# Minibinder substitutions against peptidyl-prolyl cis-trans isomerase

Target, peptidyl-prolyl cis-trans isomerase: MGKKEYMQANKDWLAEKAKEEGVQALPKGIYYKVLASGANDGKHPTPRSIVTAHYTGWTINGKKFDSSRGGAPAAFRLSDLIEGWIIAMQQMCVGDKWEIYLPAEMGYGKFSQPGIPGGSTLIFEIELLGIA

Starting binder: MNGVRATLEEARNIIESFKLLDEALAEGLISEEEFDELFRLIMGNPGDSEYQLARVREIYRERQ

Computed backbone of the complex, before any changes:
Amino acid sequence: MGKKEYMQANKDWLAEKAKEEGVQALPKGIYYKVLASGANDGKHPTPRSIVTAHYTGWTINGKKFDSSRGGAPAAFRLSDLIEGWIIAMQQMCVGDKWEIYLPAEMGYGKFSQPGIPGGSTLIFEIELLGIA
Amino acid sequence: MNGVRATLEEARNIIESFKLLDEALAEGLISEEEFDELFRLIMGNPGDSEYQLARVREIYRERQ
């Protein structure tokens, strides 16, 4: 598959995902689906927050490129993460488990990363475990 | 992804440490530079999380 063809397939996939029942919109072309709700207590990360989470990431072809599952969860400073995570996690509460769908611009953009071809739409399952 | 792997217990200790450090920063008990140094130390050494939490508690208590 050529690079332009791959990029268009990723955009098309996201456009179709956005139409699915239960899928909700966030700014900048991000979408999400709530898989489980936690505290619903109005306490959300800010860009400065340290968060702890379990996560798995895939490309649209179903290939997993990263995961914390099968081991220890991860701790992050939210502002250090890709923009799609920064935007989405500010809407989550502790205990929430979301599936989020990021256009390439909200992920790694046009440049390839190990396991992530440039222009990839990213799918993440995120379980938020803690906020500081 | 840019995070550090931590057991559930380590993750809880890390969260508690940063709750206290955020409060210490807001109260002027530590500087932004001190916060950044502690950030690097805590995130770089998740296996030391219990010791680091004890240190953070001591800092917060002593500088009140």

All structures and binding outcomes here are computed predictions, not measurements.

## The helices and the N-terminal loop

The first design carried Phe39→Met in the binder's second helix, and its predicted affinity was lower than that of the starting binder. Phe39 had rested against target Ile50 and Arg77, whereas the methionine variant could not be placed reliably. A flat, rigid ring may cover those side chains better than a flexible chain does. The starting binder remained the working design.

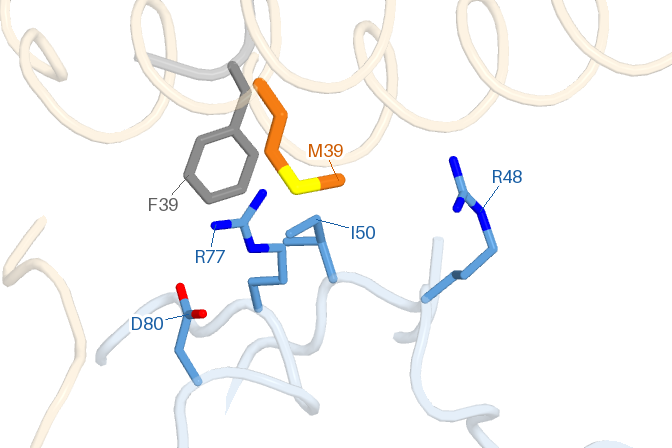
Phe39→Met, with the old side chain in gray, the new one in orange, and target Arg48, Ile50, Arg77 and Asp80 in blue. In every panel, a dashed line is a polar contact in that particular model; the description keeps to bonds found in a majority of the models.

Ser31→Thr did essentially nothing to predicted binding. Neither residue made lasting contact with the target from this binder loop, so the added methyl group probably had little to act on. Serine was retained.

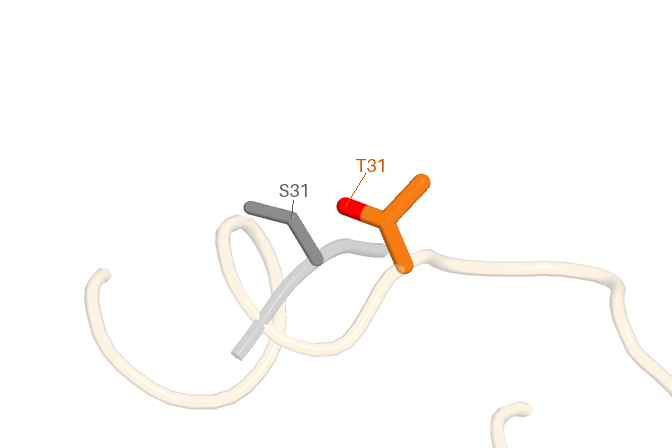
Ser31→Thr, with no target residue near enough to be drawn.

Phe18→Tyr, in the first helix, yielded a binder expected to grip the target less firmly than the working design. Phe18 had lain against target Ile50, and no dependable binding geometry emerged for tyrosine. The added hydroxyl may have been hard to accommodate beside a nonpolar side chain, since burying such a group without a hydrogen-bond partner is costly.

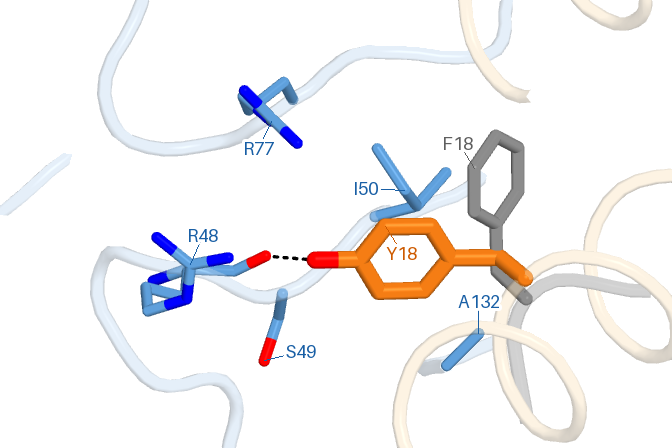
Phe18→Tyr beside target Arg48, Ser49, Ile50, Arg77 and Ala132.

Val4→Pro, in the binder's N-terminal loop, produced looser predicted binding than the working design. Val4 had formed a backbone-to-backbone hydrogen bond with target Ala75, while the variant's placement was uncertain. Proline lacks an amide hydrogen and restricts the backbone, either of which could have disturbed that pairing.

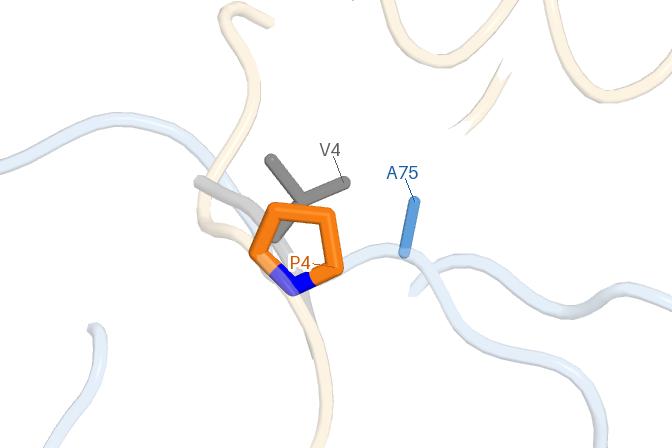
Val4→Pro next to target Ala75.

With Phe39→Trp, computed affinity fell below that of the working design. The model gave no trustworthy arrangement to replace the phenylalanine's contacts with target Ile50 and Arg77. Since both a flexible chain and a larger ring fared worse, this site seemed to favor the particular size and shape of phenylalanine.

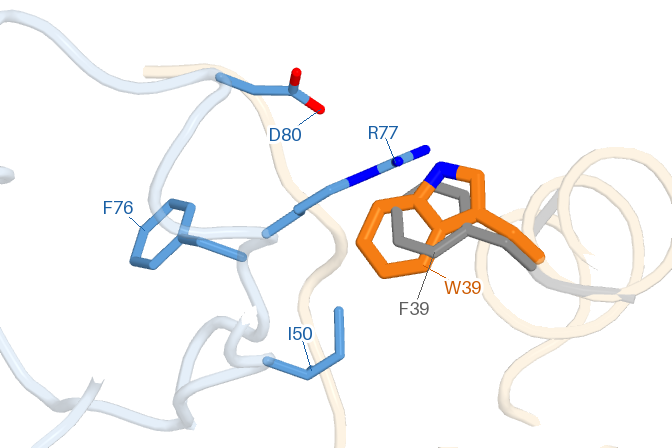
Phe39→Trp with target Ile50, Phe76, Arg77 and Asp80.

What Leu38→Phe did to predicted binding was improve it, and this variant became the working design. Position 38, in the binder's second helix, had no persistent target contact before or after, and elsewhere binder Met1 lost its contact with target Leu81. The contacts did not explain the gain, though a change in the binder's internal packing is one possibility.

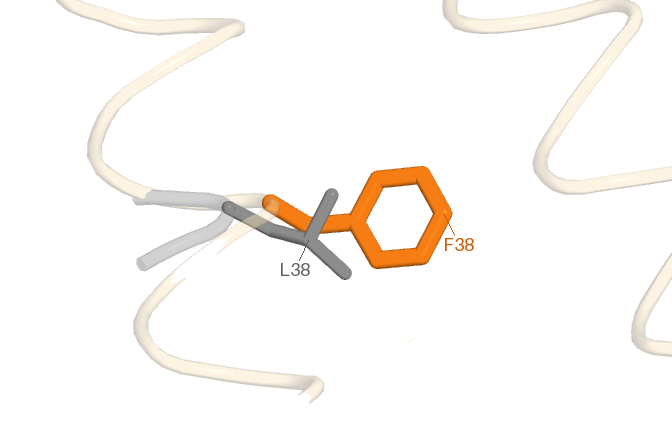
Leu38→Phe, with no target residue within drawing distance.

## Around target Pro73 and Ala75

Leu8→Tyr yielded a binder predicted to hold the target more firmly than the working design. Leucine, early in the first helix, had leaned on target Pro73. Tyrosine kept that contact and also reached target His54, packing against it and forming a hydrogen bond, while binder Val4 gained contact with target Ala75. A ring with a polar tip plausibly suited the neighboring proline and histidine. Tyr8 was carried forward alongside Phe38.

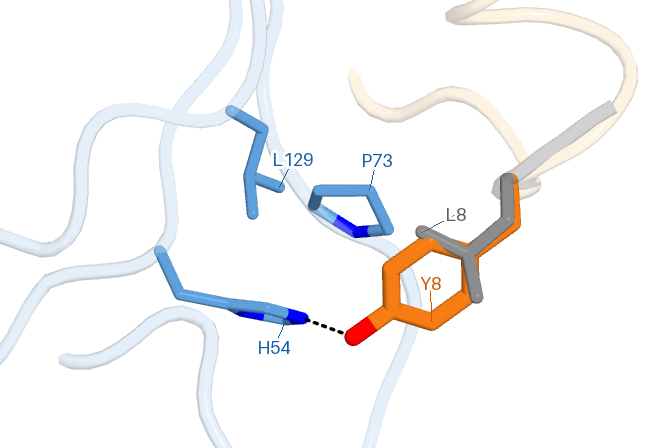
Leu8→Tyr near target His54, Pro73 and Leu129.

Ala6→Ile, in the N-terminal loop, produced weaker modelled binding than the working design. The backbone hydrogen bond to target Pro73 survived, isoleucine added packing against target Pro73, Ala74 and Ala75, and binder Arg5 gained a hydrogen bond to target Tyr55. However, binder Val4, Ile15 and Met43 lost their packing against target Ala75, Val51 and Phe76, respectively. The branched side chain may have made its local contacts at the expense of the wider fit.

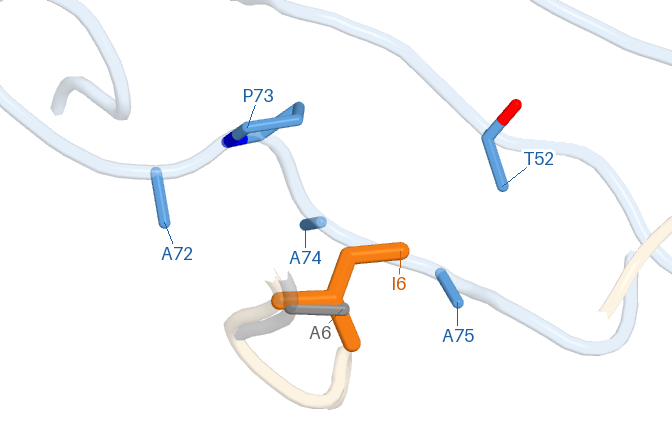
Ala6→Ile with target Thr52, Ala72, Pro73, Ala74 and Ala75.

The next design carried Ala11→Met, and its predicted affinity was far below that of the working design. Ala11, in the first helix, had sat directly against target Thr52, and the methionine variant found no convincing position. Where a methyl group already reached the target, a much longer side chain probably had no room.

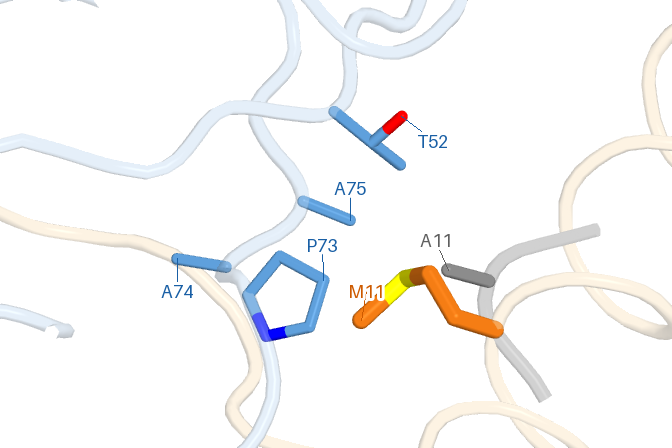
Ala11→Met beside target Thr52, Pro73, Ala74 and Ala75.

The effect of Tyr8→Trp was to reduce predicted binding sharply relative to the working design. Tyrosine had engaged target His54 and Pro73, but with tryptophan the complex could not be modelled with confidence. The broader ring system may have fitted poorly, and it could not offer a hydroxyl in the same place.

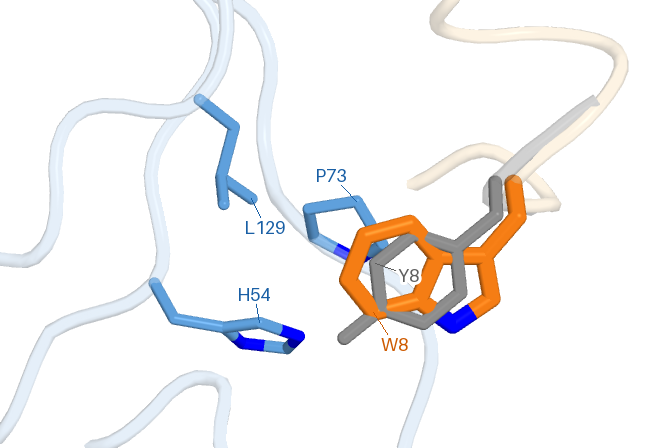
Tyr8→Trp near target His54, Pro73 and Leu129.

Tyr8→Asp yielded a binder expected to grip about as firmly as the working design, which kept its tyrosine. Aspartate only grazed target Pro73 and made no contact with target His54, and binder Val4 lost its packing against target Ala75. These losses did not account for the unchanged outcome, which suggested that the His54 interaction was dispensable.

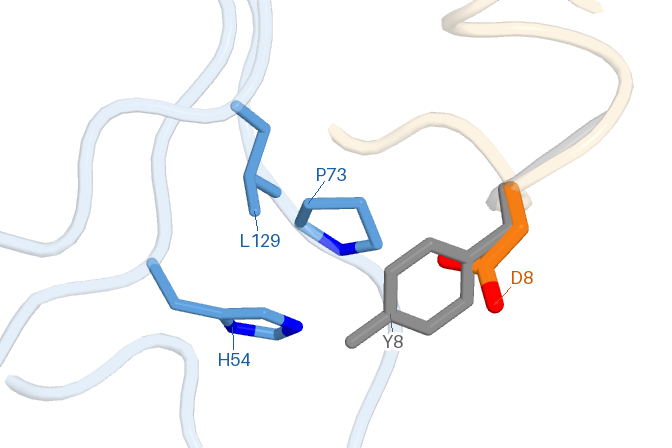
Tyr8→Asp near target His54, Pro73 and Leu129.

Val4→Ala produced much looser predicted binding than the working design. Valine had both packed against target Ala75 and paired with its backbone, whereas the alanine variant had no well-defined bound position. Alanine can still form backbone hydrogen bonds, so the result pointed to valine's side chain. Its branching favors an extended backbone, which neither alanine nor proline may have supported in the same way.

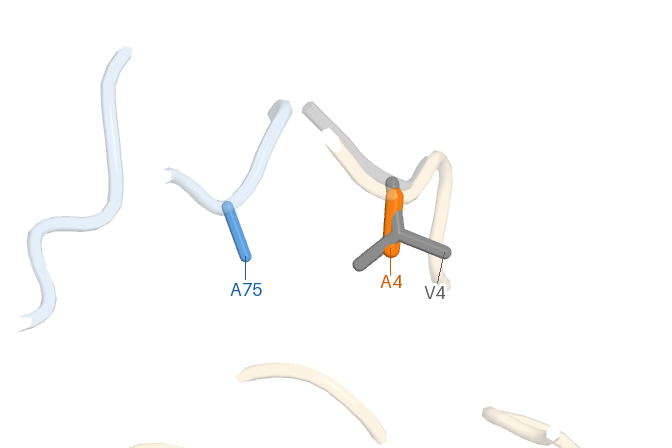
Val4→Ala next to target Ala75.

With Ala6→Arg, computed affinity dropped far below that of the working design. Ala6 had hydrogen-bonded through its backbone to target Pro73, and the variant's placement was too uncertain to assign contacts. Taken with the isoleucine result, this suggested that the loop sat best with a small residue here, whether the larger alternative was nonpolar or charged.

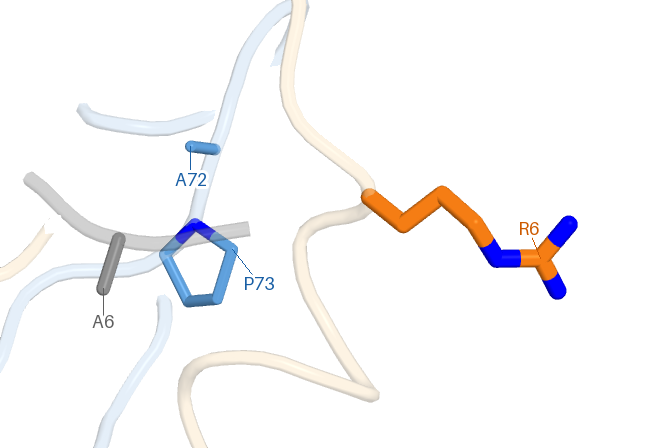
Ala6→Arg laid onto the earlier design's pose, with target Ala72 and Pro73.

What Tyr8→Lys did to predicted binding, relative to the working design, was reduce it greatly. Lysine lost the interactions with target His54 and only brushed target Pro73, and binder Val4 no longer packed against target Ala75. Aspartate had shown the same losses without the penalty, so contacts alone could not separate the two. Charge might, since positive residues tend to be less favorable than negative ones near the start of a helix.

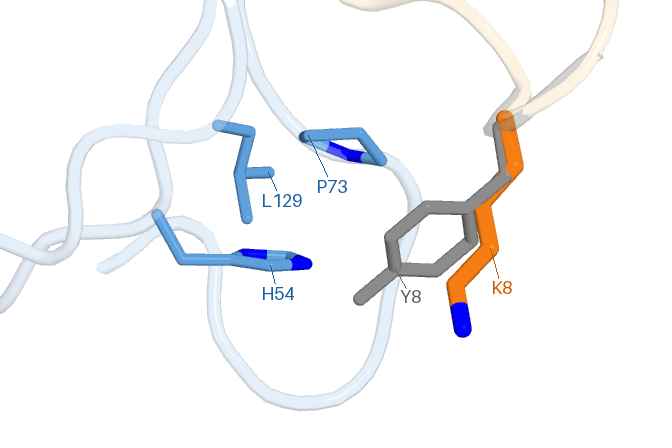
Tyr8→Lys near target His54, Pro73 and Leu129.

## The first helix and the target's C-terminal strand

Ile15→Leu yielded a binder predicted to hold the target far less firmly than the working design. Ile15 had spanned two target strands, touching Ile50, Val51 and Thr52 on one and Gly130, Ile131 and Ala132 on the other. No reliable complex emerged with leucine. The two residues are equal in size but branch at different carbons, so shape probably mattered more than hydrophobicity alone.

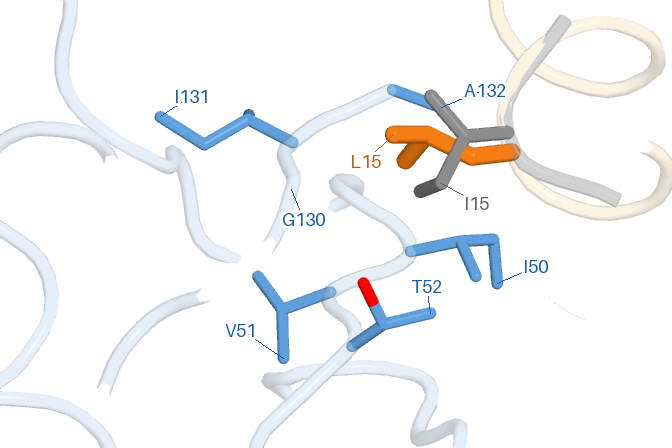
Ile15→Leu with target Ile50, Val51, Thr52, Gly130, Ile131 and Ala132.

Asp22→Phe, farther along the first helix, produced much tighter predicted binding and was taken into the working design. Aspartate had scarcely reached target Ala132, whereas phenylalanine lay against both Ala132 and target Arg48. Binder Glu32 also regained a salt bridge with Arg48 that had been present in the starting complex. An aromatic ring can rest along an arginine side chain, and here it may have extended the packed surface while steadying Arg48 for that pairing.

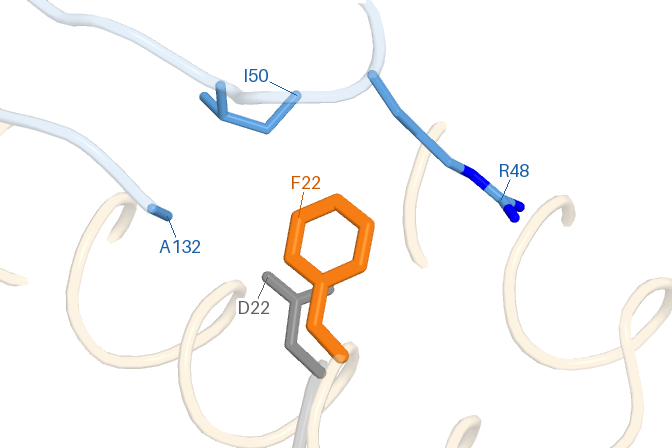
Asp22→Phe beside target Arg48, Ile50 and Ala132.

Ile15→Leu was then tried with Phe22 in place, and predicted affinity was again far below that of the working design. This time leucine could be located. It kept contact with target Gly130, Ile131 and Ala132 but lost target Ile50, Val51 and Thr52, and binder Arg5 came away from target Ala72. This supported the inference that isoleucine's shape let it bridge both strands.

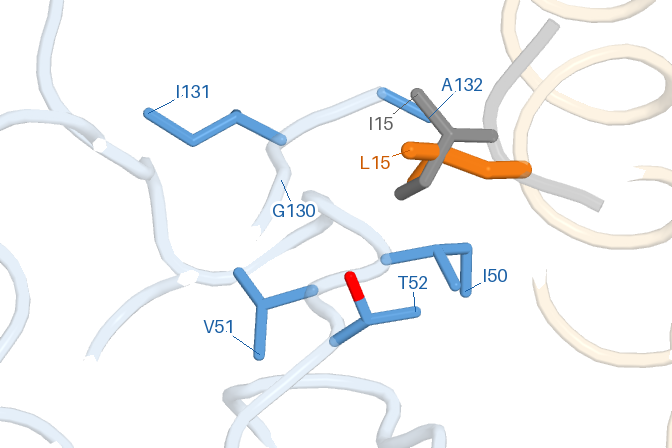
Ile15→Leu in the Phe22 design, with target Ile50, Val51, Thr52, Gly130, Ile131 and Ala132.

## The whole interface

The best design combined Leu8→Tyr, Asp22→Phe and Leu38→Phe. It was predicted to bind far better than the starting binder, and its interface was modelled with confidence.

Final binder: MNGVRATYEEARNIIESFKLLFEALAEGLISEEEFDEFFRLIMGNPGDSEYQLARVREIYRERQ

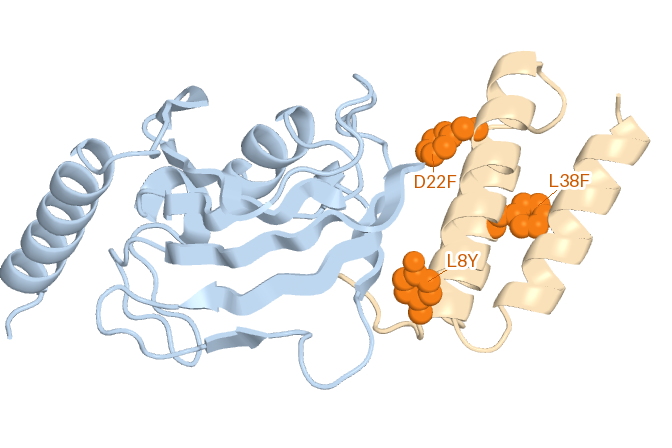
The final complex, with the target in pale blue, the binder in pale orange, and the substituted side chains Tyr8, Phe22 and Phe38 as orange spheres.

The predictions favored an N-terminal loop that paired its backbone with target Pro73 and Ala75, with a branched valine at binder position 4 and a small alanine at 6. In the final model, binder Met1 sat among target Tyr55, Phe76, Ile82, Trp85 and Phe124, while binder Asn2 and Arg5 hydrogen-bonded to the backbones of target Asp80 and Ser67, respectively. Those binder residues were never varied, nor were Lys19, Glu32 and Met43, so their contacts established no preference.

Along the helices, the predictions favored closely fitted nonpolar side chains: alanine at 11 against target Thr52, isoleucine at 15 across the two strands, and phenylalanines at 18 and 39 around target Ile50. The largest predicted gain came from phenylalanine at 22, against target Arg48 and Ala132. Phenylalanine at 38 helped without steady target contact. Tyrosine at 8 also helped, although aspartate did about as well and Tyr8 was not among the final model's steady contacts.

The predictions argued against extra bulk at binder positions 6 and 11, proline or alanine at 4, and tryptophan or lysine at 8. They also disfavored seemingly conservative substitutions at sites that were already packed: leucine at 15, tyrosine at 18, and methionine or tryptophan at 39.